# Mutations at the interface between a minibinder and Bacillus FlgN

The target was the FlgN protein of Bacillus.

Target sequence: MSEQALQTQLEKMLQLHEELLALSQQKTEAVKKGDMENLQQILKQEQKLILELDRAEKERQAASQTIVPLVENPALEDCLPYLSHEQQDRLSNLKERLKAVIAQIEIQNNLNYELIQQSLQFIHVSLNLFRPKEESINYGPPKGHKPKVTVPAGMFQTKA

Starting minibinder sequence: MSILEEVDDLLDEWAKQSGDESIAEELKTLVKSFLQEGKINGNPGAEEIIKEFIEELKEFLKDN

Structure prediction before any mutation:
């Protein structure tokens, strides 16, 4: 039934978002530690989860569209009036839990974006020894530093 | 060629000149993570930052 399909996909979306949140938290720790092997595995798992989530979202949209055919891409709220009171309570609970997890993911992802950007900016500063035009004034003479590559990899797991 | 493929190629060449393959691999992973994060967050600024990094790498490799 379309109502069961909607509930099933919302439950799957909640589970997938909980897994994404856990991966996003693990990503923060991997970047802080310079654990590039773990980070690569997290990126692969993240891509897989996003594909699974995209599929679940398509199934949710199809179920919602069947319940509310006159509204293009109905939101959950658009579906609720067509459902039993018991179904409304269940789906509203899932919606609130899903919203809470998504909010946590957004916070964690913004933190990860800033953290990874800072990691790249640190590398960019290290590579400035190779950009004479921008550093010719004050941050170490660019021409004299070719043999001395100051890359701060020691802070970000340089061990194989 | 995608942005990621271009960065990977440039970092391989940088590693060959600098002799630090370990740092090049770390950078590849960080760039991949950053581009993926930007895509997930809908933030096109991630690609612009990496394009600037690409130009900096190109200038270094041109000198060597």
């Amino acid at each position: 039934m379309s109502e069961q399909a909607l509930q099933t996909q919302l439950e799957k979306m909640l589970q997938l978002h909980e897994e994404l949140l856990a991966l996003s938290q693990q990503k923060t720790e991997a970047v802080k530690k310079g654990d590039m092997e773990n980070l690569q595995q997290i990126l692969k798992q993240e891509q897989k989860l996003i594909l699974e989530l995209d599929r679940a979202e398509k199934e949710r949209q199809a179920a919602s569209q069947t319940i509310v055919p006159l509204v293009e891409n109905p939101a959950l709220e658009d579906c609720l009036p067509y459902l039993s009171h018991e179904q409304q309570d269940r789906l509203s609970n899932l919606k609130e839990r899903l919203k809470a997890v998504i909010a946590q993911i957004e916070i964690q992802n913004n933190l990860n974006y800033e953290l990874i950007q800072q990691s790249l900016q640190f590398i960019h500063v290290s590579l400035n020894l190779f950009r004479p035009k921008e550093e010719s004034i004050n941050y170490g003479p660019p021409k004299g530093h070719k043999p001395k590559v100051t890359v701060p990899a020691g802070m970000f797991q340089t061990k194989a | 060629m995608s942005i990621l493929e271009e960065v990977d190629d440039l970092l391989d060449e940088w590693a060959k000149q600098s002799g630090d393959e370990s740092i090049a691999e770390e950078l590849k992973t960080l760039v991949k993570s950053f581009l993926q994060e930007g895509k997930i967050n809908g933030n096109p600024g991630a690609e612009e930052i990496i394009k600037e990094f690409i130009e900096e790498l190109k200038e270094f490799l041109k000198d060597n």

All structures and changes in binding described here came from computation, and none from experiment.

## The face of the second helix

The first variant combined two mutations in the binder's second helix, Gln36 to Glu and Ile40 to Phe, and was a far poorer predicted binder than the starting design. Gln36 had lain against the target's Leu43 and Gln47, with hydrogen bonds to Glu46, Gln47 and the backbone of Leu43. Glutamate made none of these bonds, while Phe40 kept the isoleucine's contact with target Ile50 but lost that with Glu46. An acid that cannot donate hydrogen bonds may be ill suited to a site beside target Glu46, although the two mutations were not separated. The starting design remained the baseline.

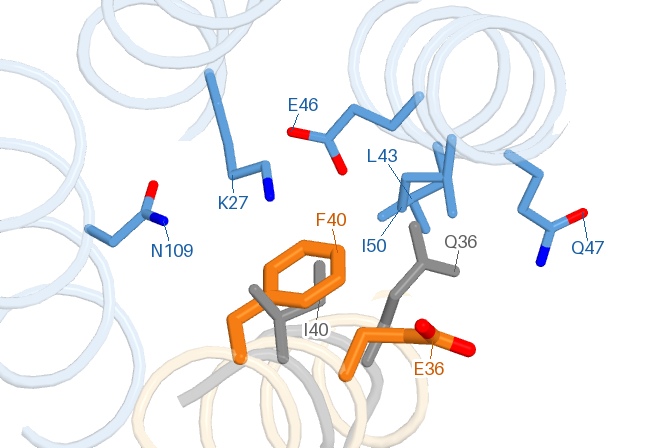
Gln36 to Glu and Ile40 to Phe near target Leu43, Glu46, Gln47 and Ile50, with old side chains in gray, new ones in orange and target residues in blue. Dashes in these pictures mark polar contacts in a single prediction; the text counts only contacts that most of the models share.

Mutating Thr29 to Ile and Glu37 to Gln made the design more likely to bind, by the model. Ile29 gave up the threonine's hydrogen bond to target Gln40 but still packed against Met36, Leu39 and Gln40, a largely nonpolar patch. Glu37 had formed a salt bridge with target Lys27 while lying close to the like charge of Glu46. The neutral glutamine hydrogen-bonded to Lys27 and Asn109, kept the packing against Asn112 and Tyr113, and reached Ile116. Either a closer hydrophobic match or relief of repulsion could have been responsible. Both mutations were carried into the new baseline.

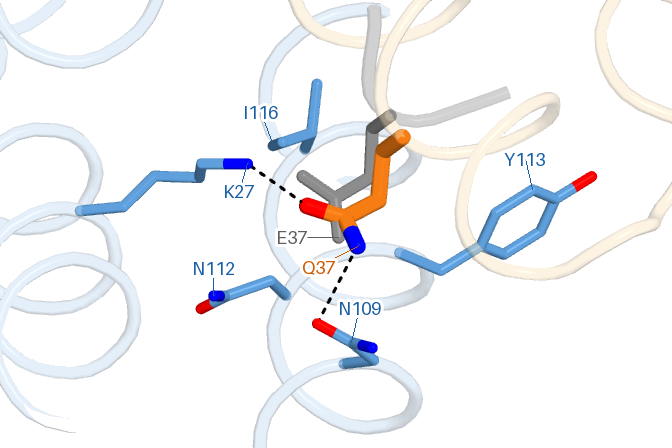
Glu37 to Gln among target Lys27, Asn109, Asn112, Tyr113 and Ile116.

Ser33 to Ala, together with Leu57 to Ile, left predicted binding about the same. Alanine rested on the target's Leu39 and Leu43, as serine had, and also met Ile116, so the hydroxyl appeared dispensable in these nonpolar surroundings. Position 57, in the third helix, had no lasting contact with the target in either form. Neither mutation was retained.

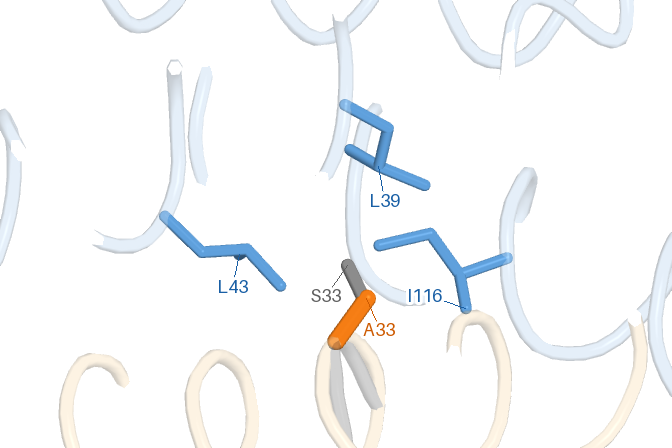
Ser33 to Ala beside target Leu39, Leu43 and Ile116, with the old binder superimposed on the new pose.

A variant carrying Ile23 to Leu and Val31 to Ala was neither a better nor a poorer predicted binder. Unlike the isoleucine, Leu23 packed against target Ile123 and Leu127, and the binder's Leu27 also reached Leu127. Position 31 only grazed target Leu120, whether valine or alanine. The added hydrophobic contact brought no evident benefit, and the baseline stood.

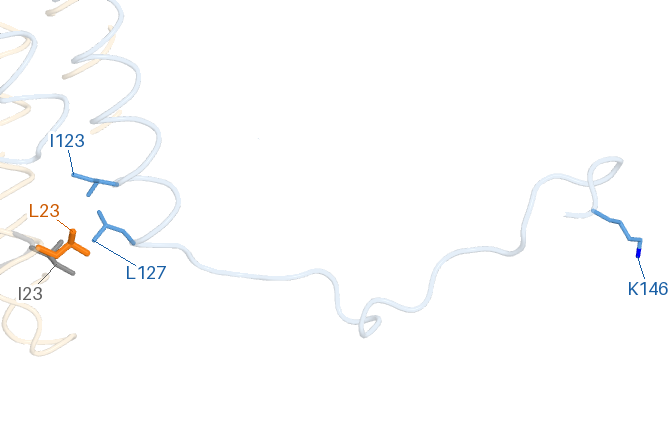
Ile23 to Leu with target Ile123, Leu127 and Lys146.

With Lys32 mutated to Gln, the design was about as likely to bind as the baseline, by the model. Both side chains lay against target Leu43, presumably through their methylene groups, which suggested that the lysine's charge mattered little. The mutation was not kept.

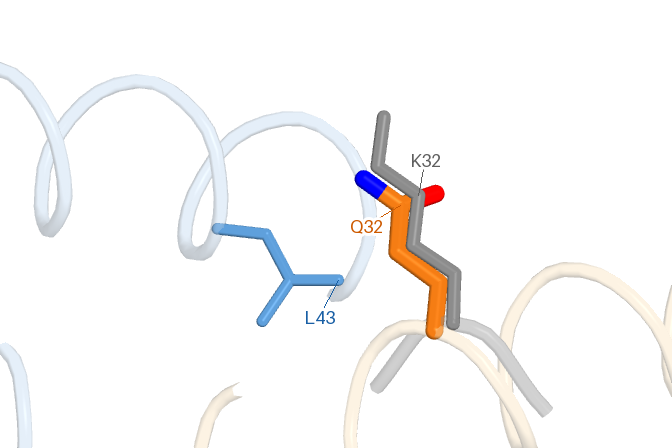
Lys32 to Gln next to target Leu43.

Gln36 to Leu, made alone, gave a poorer predicted binder and was discarded. Leucine still packed against target Gln47, but the contact with Leu43 was gone, as were the hydrogen bonds to its backbone and to Glu46 and Gln47. Like the earlier glutamate, leucine has no side-chain donor, so both results were consistent with a preference for an amide at this polar site.

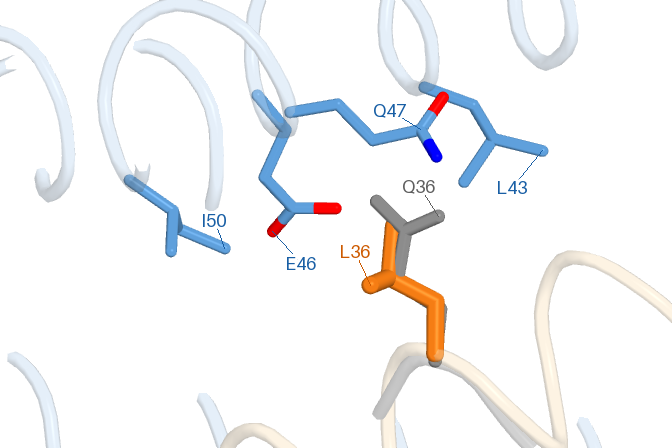
Gln36 to Leu facing target Leu43, Glu46, Gln47 and Ile50.

## The patch around target Leu127

Ile23 to Leu was next examined by itself, and the modelled likelihood of binding hardly moved. This time the leucine only brushed target Ile123 and Leu127, while the binder's Trp14 gained contact with Phe130 and its Leu27 with Leu127. Both variants with Leu23 thus indicated little preference between the two isomers, and isoleucine stayed.

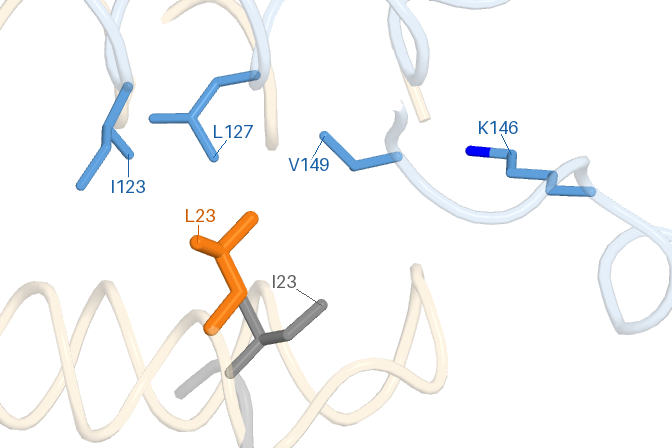
Ile23 to Leu near target Ile123, Leu127, Lys146 and Val149.

The mutation of Leu27 to Ala produced a better predicted binder. Leucine had packed against target Ile123, whereas alanine made only slight contact with Ile123 and Leu127. The gains appeared elsewhere in the binder: Leu11 packed against target Leu127, Trp14 hydrogen-bonded to the backbone of that residue, and Ile23 settled on Ile123. Removing bulk probably allowed the first helix and the start of the second to fit more closely around this patch. The variant became the baseline.

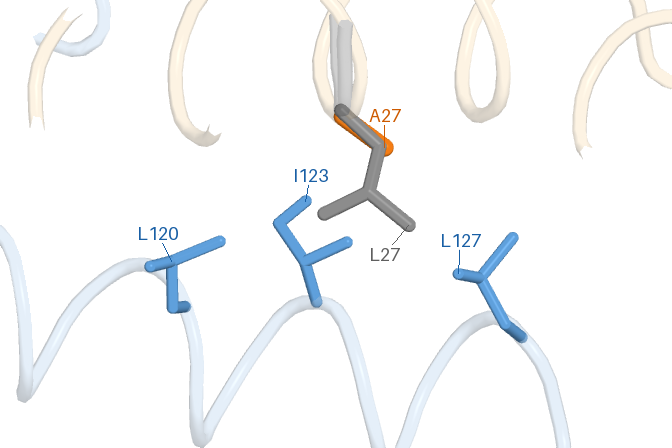
Leu27 to Ala opposite target Leu120, Ile123 and Leu127.

Phe60 to Trp, near the end of the third helix, made no appreciable difference to predicted binding. Tryptophan preserved the packing against target Leu129 and added a hydrogen bond to the backbone of Asn128. Both partners lie in a loop, where a new bond may do little more than replace one to water. Phenylalanine was retained.

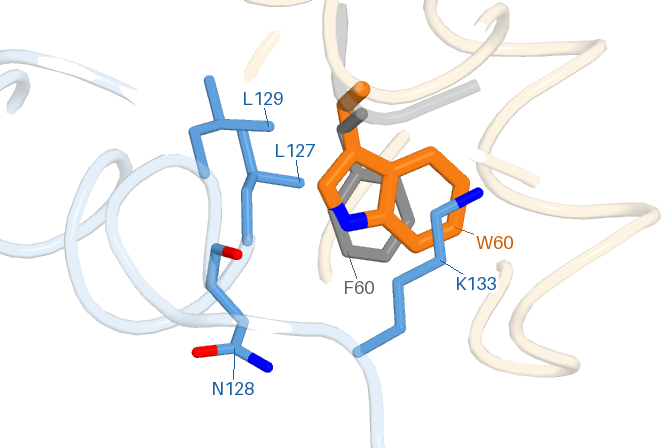
Phe60 to Trp alongside target Leu127, Asn128, Leu129 and Lys133.

When Gln37 to Gly was paired with Phe53 to Tyr, the design was much less likely to bind, by the model. Glycine lost the hydrogen bonds to target Lys27 and Asn109 and the packing against Asn112, Tyr113 and Ile116. The binder's Ser33 also left Ile116, and its Asn41 bonded to the side chain of Asn109 instead of the backbone. Tyr53 stayed on target His124 and Leu129 but no longer met Leu127. Emptying position 37, with a residue that also tends to weaken helices, was a plausible cause, but a cost from the tyrosine could not be excluded. Both mutations were dropped.

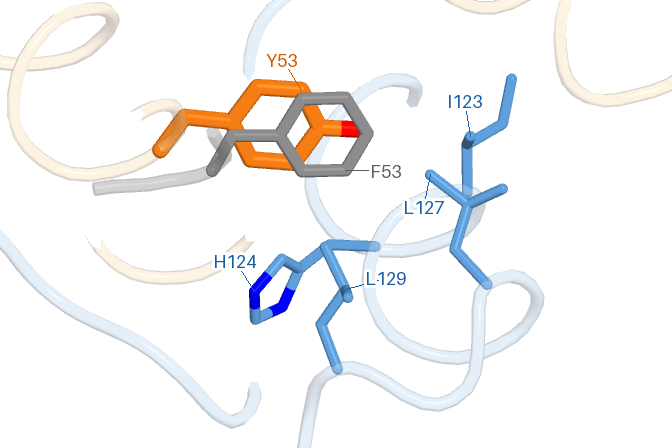
Phe53 to Tyr among target Ile123, His124, Leu127 and Leu129.

## The loop and the flanks of the interface

In the loop between the binder's second and third helices, Asn43 to Asp yielded a predicted binder comparable to the baseline, and was not adopted. Aspartate packed against target Tyr113 and hydrogen-bonded to it, just as asparagine had. Either residue can accept a bond from a tyrosine hydroxyl, which may explain why the charge was tolerated.

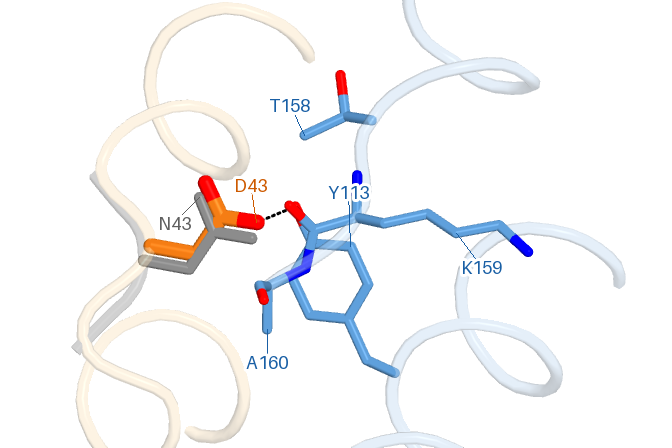
Asn43 to Asp with target Tyr113, Thr158, Lys159 and Ala160.

Replacing Trp14 with Tyr in the first helix left the design no more or less likely to bind, by the model. Tyrosine reproduced both the packing against target Leu127 and the hydrogen bond to its backbone. It also reached Leu129, while the binder's Leu11 lost touch with Leu127. Either aromatic ring with a donor group seemed adequate, and the baseline kept its tryptophan.

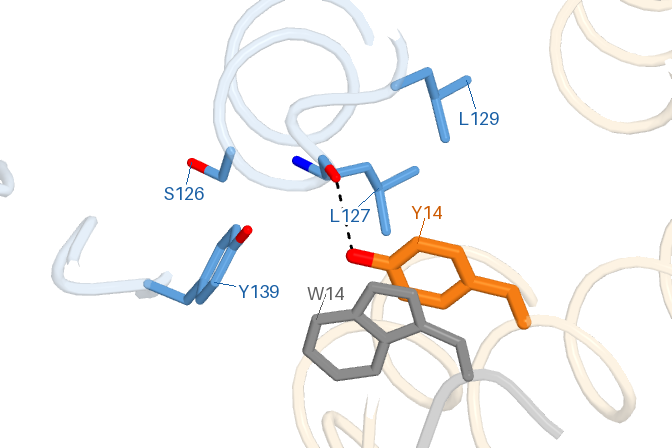
Trp14 to Tyr beside target Ser126, Leu127, Leu129 and Tyr139.

Ile40 to Asn had little effect on the predicted likelihood of binding. The isoleucine's packing against target Glu46 and Ile50 was exchanged for a hydrogen bond to Glu46. Nearby, the binder's Gln36 lost its bonds to Glu46 and the Leu43 backbone, along with its packing against Gln47. The new bond may have compensated, and the result suggested that Gln36 did not need every one of its contacts. The baseline was unchanged.

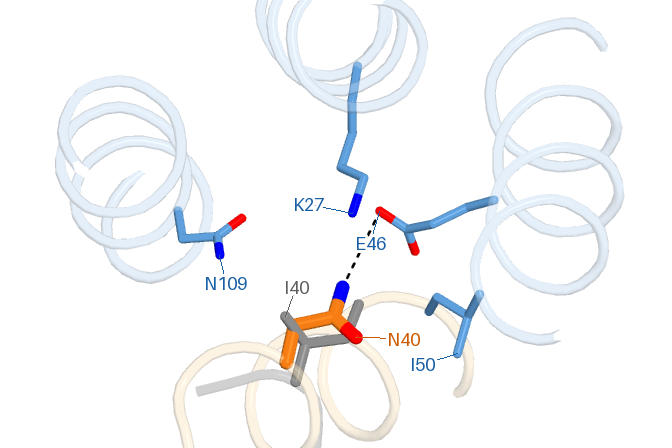
Ile40 to Asn near target Lys27, Glu46, Ile50 and Asn109.

## Along the target from Asn109 to Leu129

The combination of Leu11 to Trp and Phe34 to Leu was a much poorer predicted binder. Phe34 had spanned target Tyr113, Ile116, Gln117 and Leu120, and the smaller leucine fell short of Leu120. Trp11 added target Ile123 to the existing contact with Leu127, but the binder's Trp14 lost its bond to the Leu127 backbone, and Ile23 came away from Ser126 and Leu127. New contacts from the third helix to target Gln117, Leu120 and Arg131 did not make up the difference. Crowding at position 11, underfilling at position 34, or both may have been at fault, and neither mutation was carried forward.

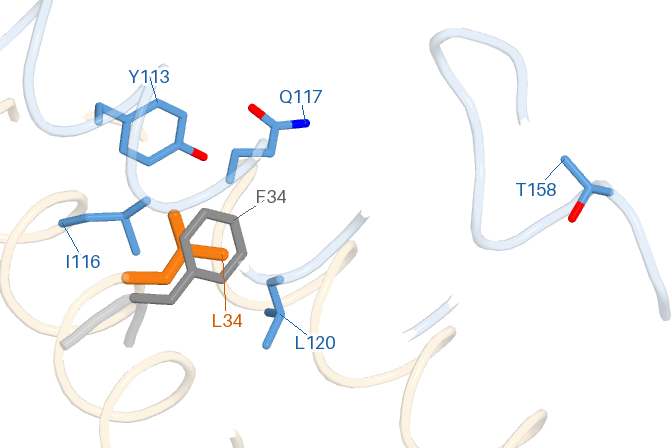
Phe34 to Leu against target Tyr113, Ile116, Gln117 and Leu120, with Thr158 also drawn.

At the end of the second helix, Asn41 to Thr left the design about equally likely to bind, by the model. Threonine packed against target Asn109 but lacked the asparagine's hydrogen bond to its backbone. The binder's Gln37 shifted its own bond from the side chain of Asn109 to the backbone, and Ile40 gained contact there, perhaps covering the loss. Further away, the binder's Glu26 left target Ile123. The mutation was set aside.

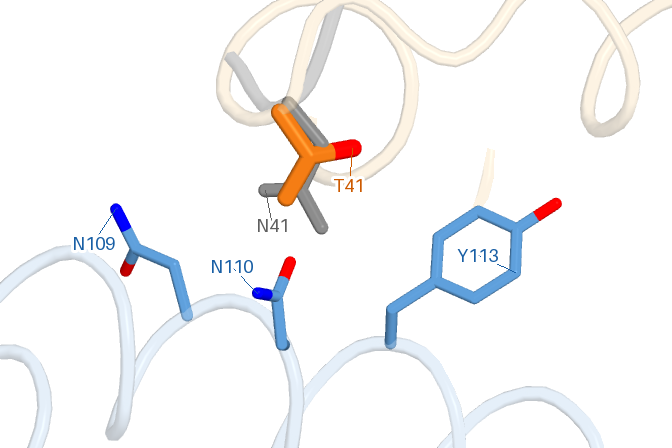
Asn41 to Thr next to target Asn109, Asn110 and Tyr113.

Glu56 to Pro and Leu57 to Lys, adjacent in the third helix, together made binding far less likely, by the model. Glu56 had packed against target His124 and hydrogen-bonded to it, whereas proline scarcely reached His124 or Arg131. Lys57 bonded to His124 and met Leu127, in place of the leucine's contact with Leu129. The whole pose shifted, and the binder lost the contacts of Ile23 with target Ser126, of the Ala46 backbone with Tyr113, and of Phe53 with Leu129. Proline lacks the backbone hydrogen that a helix uses and may have distorted it, though a charge at a formerly hydrophobic position could also have contributed. The baseline was kept.

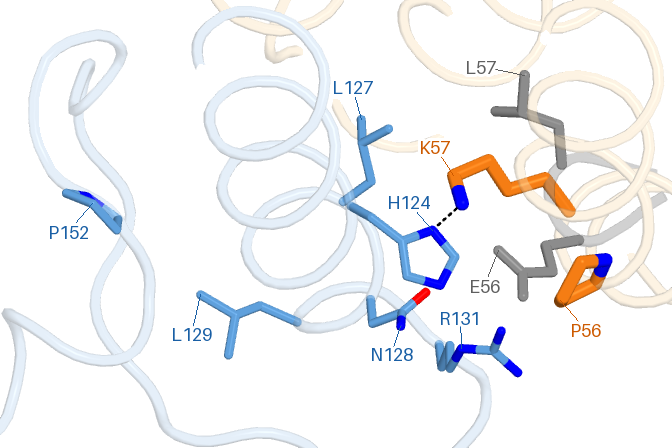
Glu56 to Pro and Leu57 to Lys opposite target His124, Leu127, Asn128, Leu129 and Arg131.

Ser33 to Gly gave a design that matched the baseline as a predicted binder. Serine had by now been packing against target Leu39, Leu43 and Ile116, and glycine kept only faint contact with Leu43 and Ile116. The binder's Lys32 also lost Leu43 and its Gln37 lost Ile116, while Phe60 gained target Arg131. The contacts did not explain why these losses cost so little, but the result agreed with the earlier tolerance of alanine. Serine was left in place.

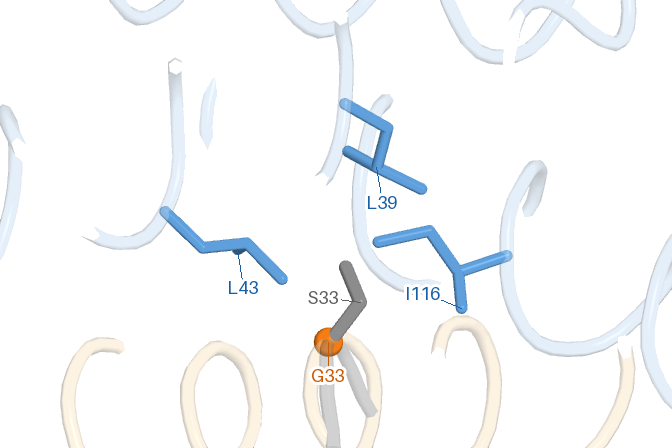
Ser33 to Gly beside target Leu39, Leu43 and Ile116.

Shortening Glu52 to Asp made for neither a better nor a poorer predicted binder. Neither acid had a persistent contact with the target. The binder's Trp14 and Ser18 gained target Phe130 and its Phe60 gained Arg131, while Ile23 lost Leu127, and Phe53 and Leu57 lost Leu129. These exchanges may have reflected mobility in the target's loop more than the mutation, which was not retained.

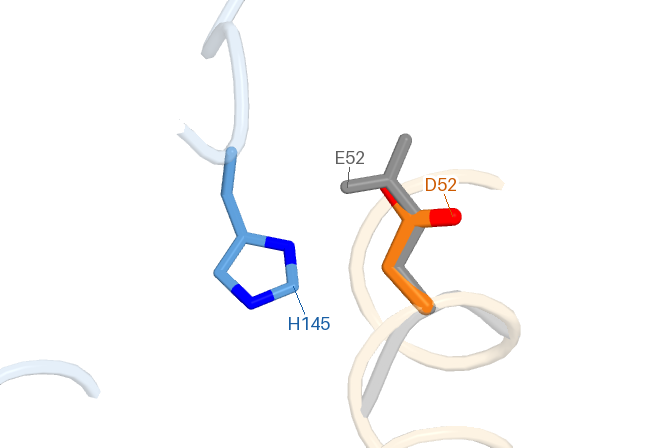
Glu52 to Asp with target His145, the old binder being superimposed on the new pose.

## The interface as a whole

The best design carried Thr29 to Ile, Glu37 to Gln and Leu27 to Ala. It was a far better predicted binder than the starting design, and its interface was modelled with confidence.

Final sequence: MSILEEVDDLLDEWAKQSGDESIAEEAKILVKSFLQQGKINGNPGAEEIIKEFIEELKEFLKDN

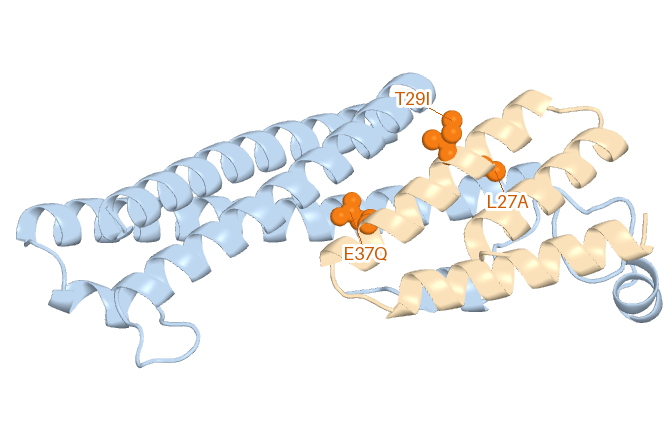
The final complex, with the target in pale blue, the binder in pale orange and the side chains that differ from the start as orange spheres.

The predictions favored a binder whose second helix laid nonpolar side chains, Ile29, Leu30 and Phe34, across target Met36, Leu39, Ile116 and Leu120. Beside them, they favored neutral amides at binder positions 36 and 37, able to hydrogen-bond around target Lys27, Glu46, Gln47 and Asn109. A small residue at position 27 appeared to let Leu11, Ile23 and an aromatic donor at position 14 gather around target Ile123 and Leu127. In the third helix, Phe53, Glu56, Leu57 and Phe60 covered target His124 and Leu129, while Ala46 and a hydrogen-bond acceptor at loop position 43 held Tyr113. The substitutions examined at binder positions 23, 31, 32, 33, 41, 52 and 60 were tolerated, as was asparagine at 40.

The predictions argued against leucine at binder positions 27 and 36, each assessed through a single mutation. They also disfavored Glu36 with Phe40, Gly37 with Tyr53, Trp11 with Leu34, and Pro56 with Lys57, although the cost within each pair could not be assigned to one member. Added contacts alone often left predicted binding unchanged, and the preferred design was one in which side-chain size and polarity suited the local surface of FlgN.